Tuning a nanobody against CutA

How does a binder grip a surface where greasy patches sit among charges of both signs? This site on CutA, a bacterial divalent-cation tolerance protein, mixes leucine, proline and aromatic rings with acids and bases, so a side chain that suits one neighbor can repel the next. Structures and binding changes here all come from computer prediction, with nothing measured in the lab.

The target: MDIAGKDKLKLIMTTCPQDKAEGITNLLLEEKLVACVNRIGPVKSKYFWKGEIRTDDECILFLKTTDEFVCRTLKKLEEIHPYEVSEIVLLKVEDVNSSYLKWVTEAVREE

The starting nanobody: QVQLQESGGGLVQAGGSLRLSCKASGIPLEASYNTWYRQAPGKERELVALINASGFTETVDSVKGRFTISRDNVQNTVYLEMNNLKPEDTAVYYCNARDADTRENYWGQGTQVTVSS

Residues are numbered sequentially along each chain, without an antibody numbering scheme. Each mutant changes the nanobody and is compared with the parent sequence, the best design up to that point.

N52Q lengthens a CDR2 asparagine that hydrogen-bonds to the backbone of the target's Glu79. With this mutation in place, the nanobody is predicted to bind far more loosely. No reliable pose emerges, perhaps because the longer amide overshoots its partner.

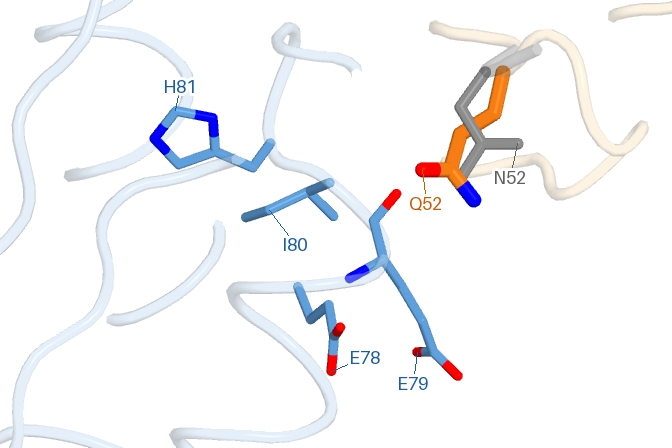
N52Q overlaid on the parent pose near target Glu79, with the old side chain gray, the new one orange and target residues blue. In every panel, a dashed line is a polar contact in that particular model; some don't hold up in repeat predictions, and the text doesn't count them.

T35W enlarges a CDR1 threonine that only grazes the target's Lys20. It leaves predicted binding about level. The tryptophan packs against Lys20 and binder Arg98 picks up target Pro82, but binder Tyr33 loses its Lys20 contact, so the changes may cancel. Thr35 stays.

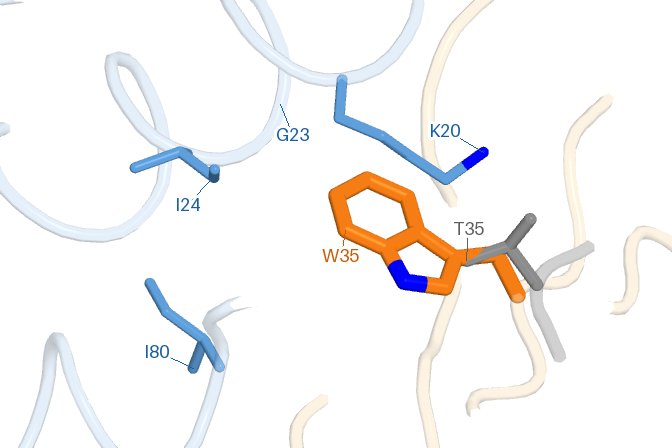
T35W with target Lys20, Gly23, Ile24 and Ile80.

Y33L replaces a CDR1 tyrosine that rests against the target's Lys20, Ile80, His81 and Pro82 and hydrogen-bonds to the Ile80 backbone. As a result, much of the predicted affinity is lost. The model finds no convincing pose, suggesting that leucine cannot replace the broad ring and its hydroxyl.

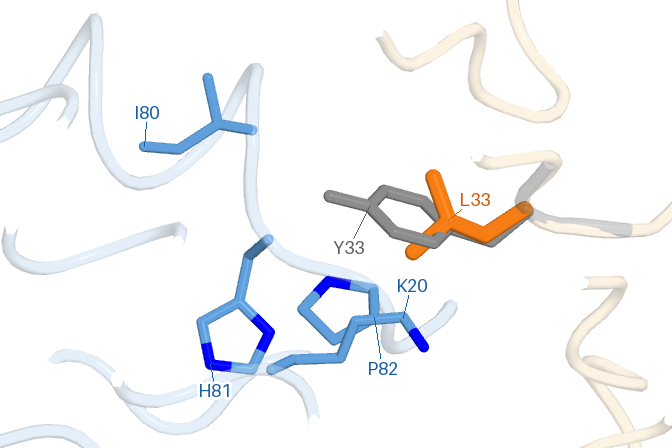
Y33L overlaid on the parent pose near target Lys20, Ile80, His81 and Pro82.

R103Y changes a CDR3 arginine that hydrogen-bonds to the target's Tyr47 and lies against its Tyr83. Swap it in and the nanobody ends up a much weaker predicted binder, with no dependable pose. Arginine's reach and charge probably matter here.

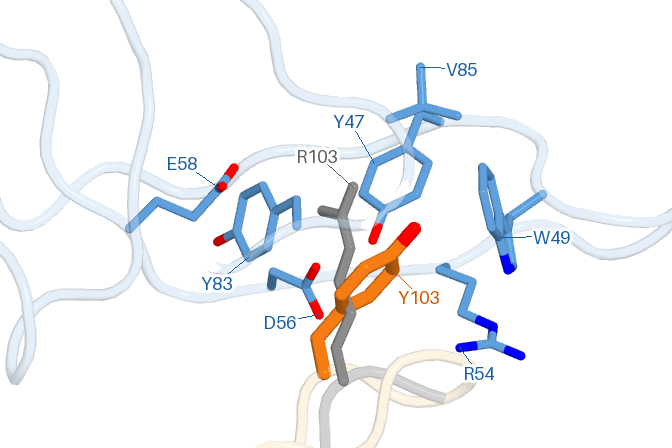
R103Y overlaid on the parent pose near target Tyr47, Asp56, Glu58 and Tyr83.

E104D shortens a CDR3 glutamate that has no steady contact with the target. This mutant is predicted to bind more tightly and becomes the parent sequence. Asp104 has no lasting contact either, but neighboring Arg103 gains a salt bridge to the target's Glu58. The shorter acid may help by shaping the loop.

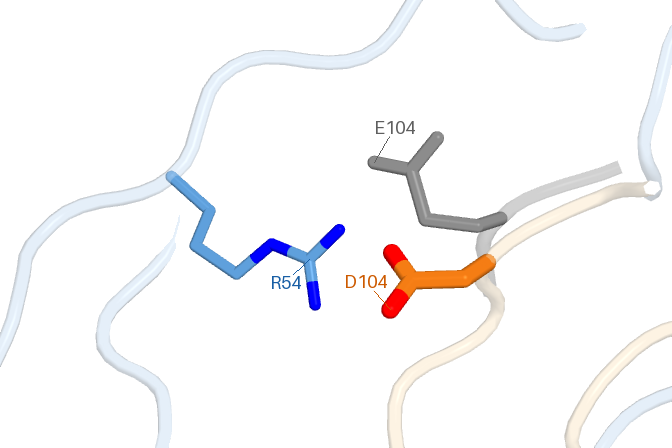
E104D with target Arg54.

D104V makes that same position, still without a steady partner, hydrophobic. The model suggests this renders the nanobody far less potent at binding, and it yields no trustworthy pose. Direct contacts cannot explain this, though the loop may need an acid here.

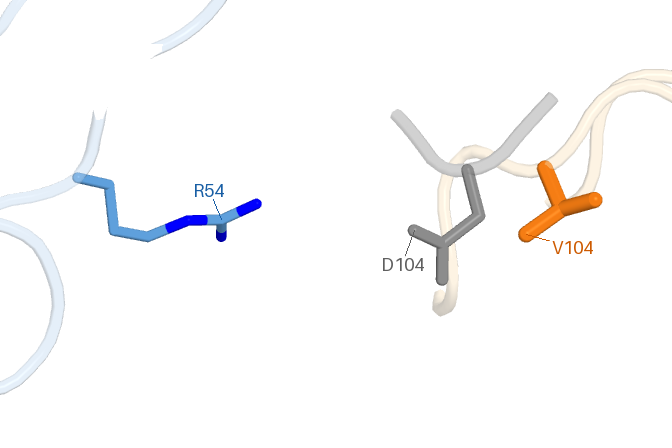
D104V with target Arg54.

T102W enlarges a CDR3 threonine whose backbone hydrogen-bonds to the target's Arg54. Predicted affinity falls sharply. The new ring packs against target Trp49 and binder Trp107 meets target Asp19, but the Arg54 bond disappears, as does the bond from binder Arg103 to target Tyr47. The bulk probably displaces the loop.

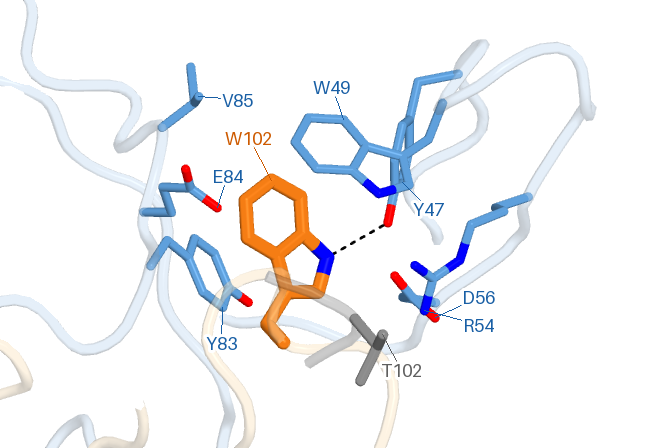
T102W, with the parent overlaid on the new pose, near target Tyr47, Trp49 and Arg54.

Y33D puts an acid in place of the tyrosine covering the target's Lys20 and Ile80 through Pro82. The nanobody ends up a far weaker binder in the model, without a settled pose. Like leucine, aspartate lacks the ring that this patch seems to need.

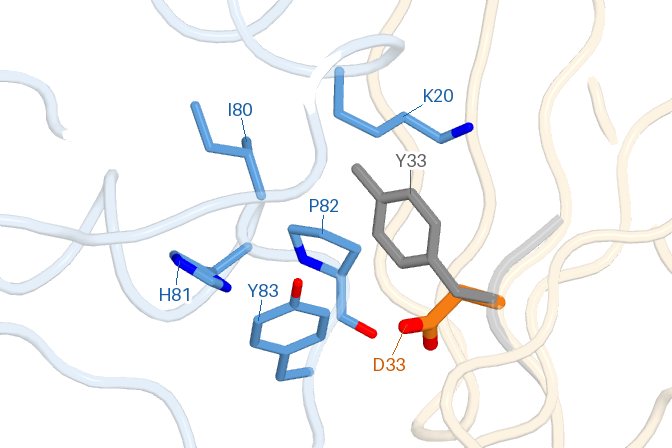
Y33D overlaid on the parent pose near target Lys20, Ile80, His81 and Pro82.

F56Y adds a hydroxyl to a CDR2 phenylalanine lying against the target's Glu79. The mutant is predicted to bind much as before and is not kept. Tyrosine preserves the packing and adds a hydrogen bond to target Lys76, which may be worth little where water competes.

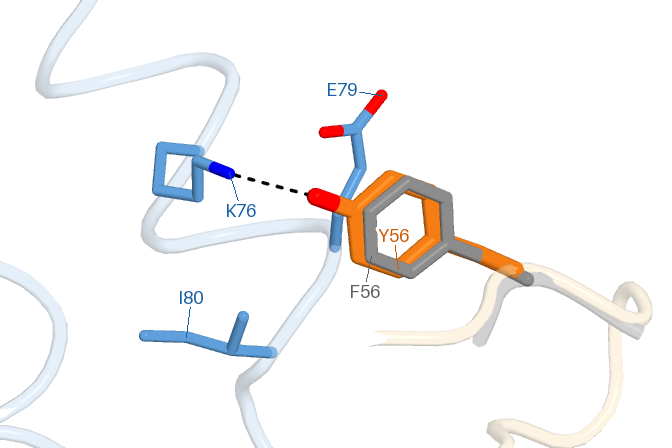
F56Y with target Lys76, Glu79 and Ile80.

A100S alters a CDR3 alanine that touches the target's Glu84 and shares a backbone-to-backbone hydrogen bond with it. The mutation leaves the nanobody about equally potent in the prediction. Serine only brushes target Trp49 and Glu84, so the alanine's contacts may be dispensable. The parent sequence stands.

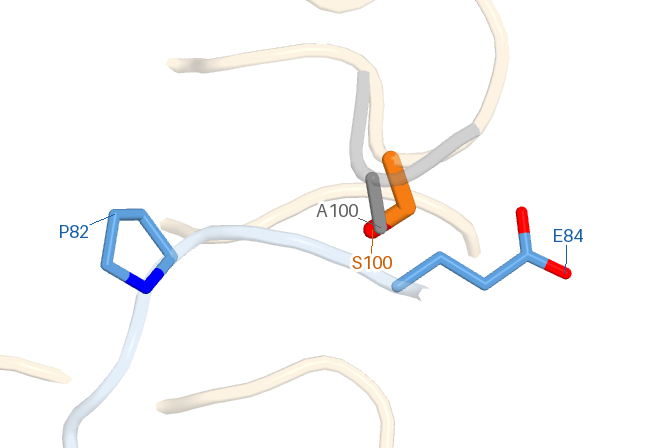
A100S with target Pro82 and Glu84.

R98Q neutralizes a CDR3 arginine that packs against the target's Pro17 and forms a salt bridge with Asp19, while sitting near the positive Lys20. Predicted affinity is gained, and this mutant becomes the parent sequence. Glutamine keeps the Pro17 contact and hydrogen-bonds to Lys20. Binder Asn105 now bonds to Lys20 too, and binder Trp107 both packs against and bonds to Asp19. Trading repulsion for these bonds apparently outweighs the lost salt bridge.

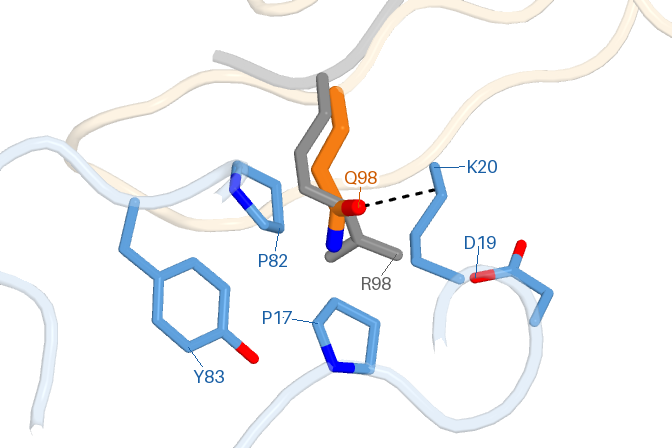
R98Q with target Pro17, Asp19 and Lys20.

E58I replaces the binder's own Glu58, a CDR2 residue that touches the target's Leu27 and pairs with Lys76, despite the nearby negative Glu31. Swap it in and predicted binding weakens. Isoleucine retains only the Leu27 contact, so here the salt bridge seems worth the repulsion.

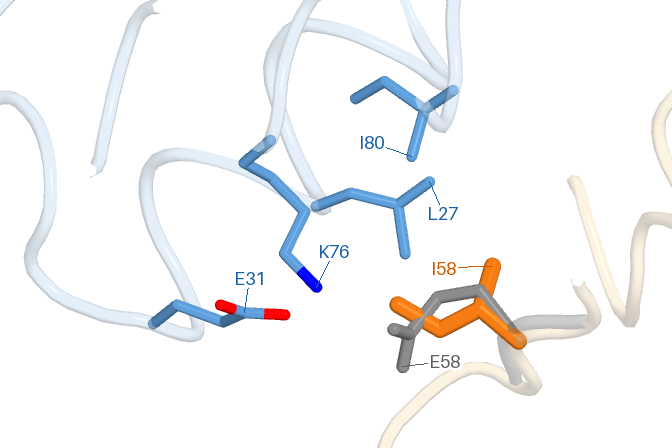
E58I with target Leu27, Glu31 and Lys76.

R103N shortens and neutralizes the arginine that now forms salt bridges with the target's Asp56 and Glu58, lies against Tyr83 and bonds to the Val85 backbone. This mutant is expected to bind far more loosely, and its pose is uncertain. Neither asparagine nor tyrosine supplies the long positive side chain these acids appear to favor.

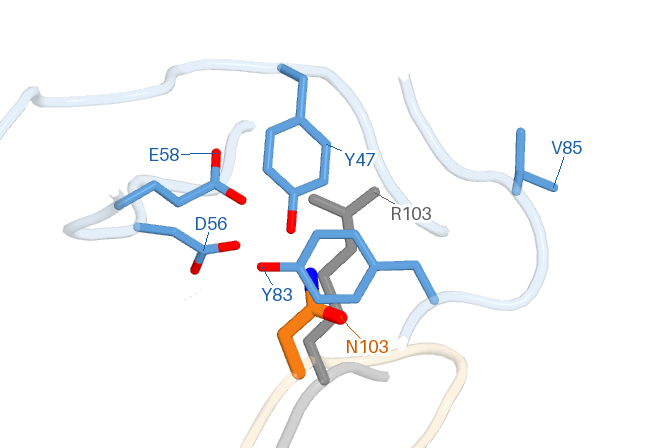
R103N overlaid on the parent pose near target Asp56, Glu58, Tyr83 and Val85.

N52D turns the amide that bonds to the target's Glu79 backbone into an acid of similar size. The model suggests a far less potent binder and offers no firm pose. Aspartate cannot donate a side-chain hydrogen bond and brings negative charge near a glutamate. Taken with N52Q, this implies that both length and chemistry matter.

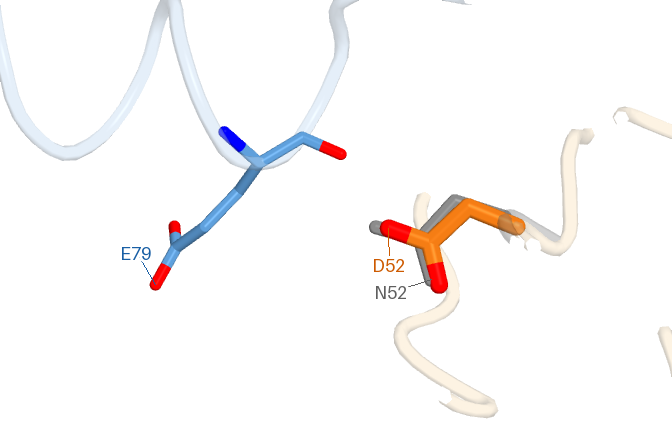
N52D overlaid on the parent pose near target Glu79.

T102Y puts a tyrosine at the threonine whose backbone bonds to the target's Arg54. Predicted affinity is lost as a result. The ring packs against target Lys50, and the backbone of binder Asp101 bonds to target Trp49, but the Arg54 bond goes. Both aromatics tried here seem to pull the loop out of position.

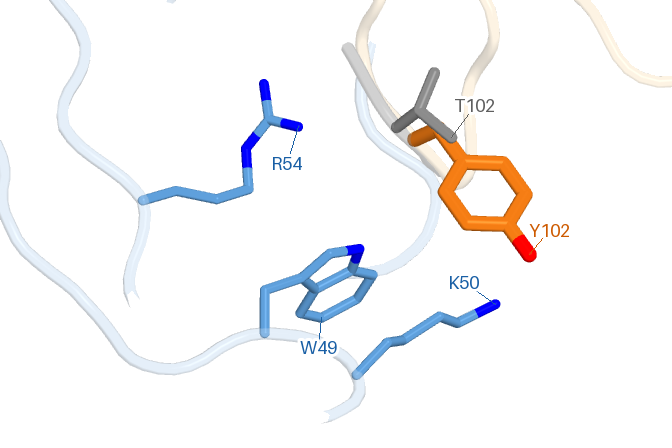
T102Y with target Trp49, Lys50 and Arg54.

F56N exchanges the ring resting on the target's Glu79 for a small amide. The nanobody ends up a weaker predicted binder. Asparagine hardly reaches Glu79, so lost packing is the likely cause.

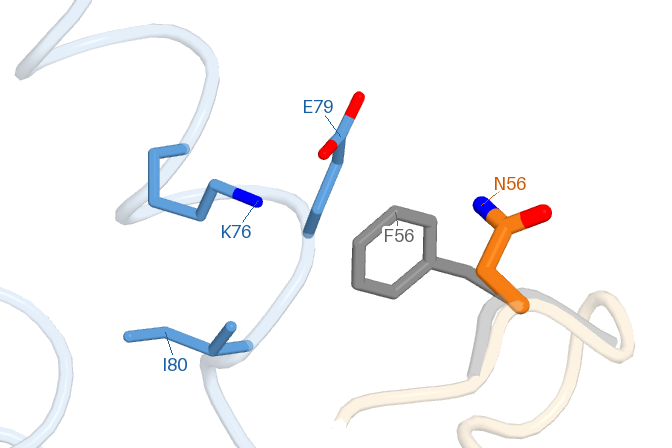
F56N with target Lys76, Glu79 and Ile80.

F56Y returns, now in the parent sequence carrying Gln98, where the phenylalanine still lies against the target's Glu79. Predicted binding is about unchanged, and Phe56 stays. Tyrosine again keeps the packing and bonds to target Lys76, while the backbone of binder Asp101 bonds to target Trp49. The ring seems to be what counts.

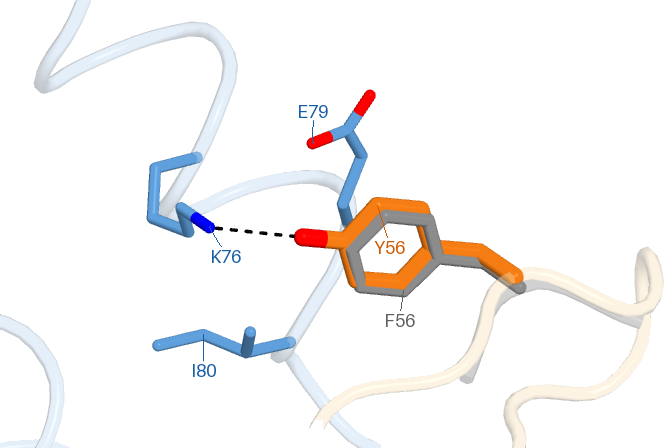
F56Y with target Lys76, Glu79 and Ile80.

Q98H replaces the glutamine that touches the target's Pro17 and hydrogen-bonds to Lys20. It renders the nanobody less potent in the prediction. Histidine packs against target Pro17, Pro82 and Tyr83, and the bond from binder Asp101 to target Trp49 appears, but the Lys20 bond is gone. Like arginine, histidine fails to pair with that lysine, which may matter more than extra packing.

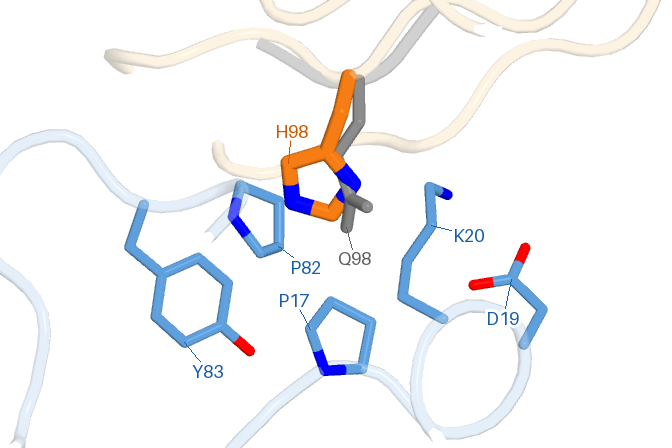
Q98H with target Pro17, Lys20, Pro82 and Tyr83.

The best design overall is R98Q/E104D. It is predicted to bind far better than the starting nanobody, though confidence in its modelled interface is only moderate.

Its sequence: QVQLQESGGGLVQAGGSLRLSCKASGIPLEASYNTWYRQAPGKERELVALINASGFTETVDSVKGRFTISRDNVQNTVYLEMNNLKPEDTAVYYCNAQDADTRDNYWGQGTQVTVSS

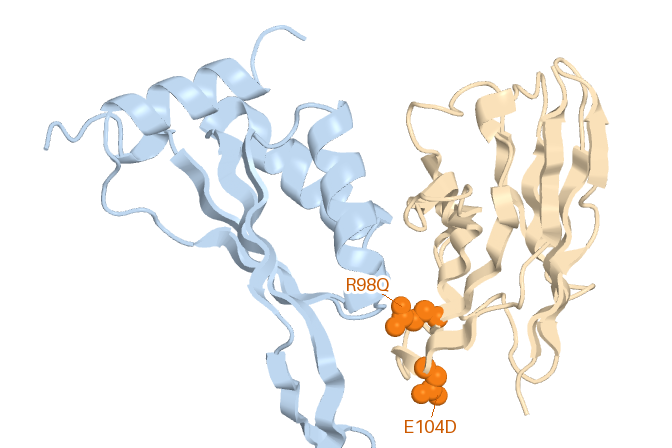
The final complex, with CutA pale blue, the nanobody pale orange and the mutated side chains as orange spheres.

So what does CutA want? The predictions favor a tyrosine at binder position 33 to cover the target's Ile80 through Pro82, an asparagine at 52 for the Glu79 backbone, and an aromatic ring at 56 against Glu79. Charges do best when matched locally: glutamate at 58 for the target's Lys76, arginine at 103 for its Asp56 and Glu58, and neutral glutamine at 98, where Asp19 and Lys20 sit side by side. In CDR3 they also favor a compact threonine at 102 and an aspartate at 104, even though the latter makes no steady contact.

The predictions argue against removing the rings at 33 and 56, altering the amide at 52, dropping the charges at 58 and 103, or putting aromatics at 102 or valine at 104. Extra packing is a poor bargain on this surface when it costs a well-placed hydrogen bond.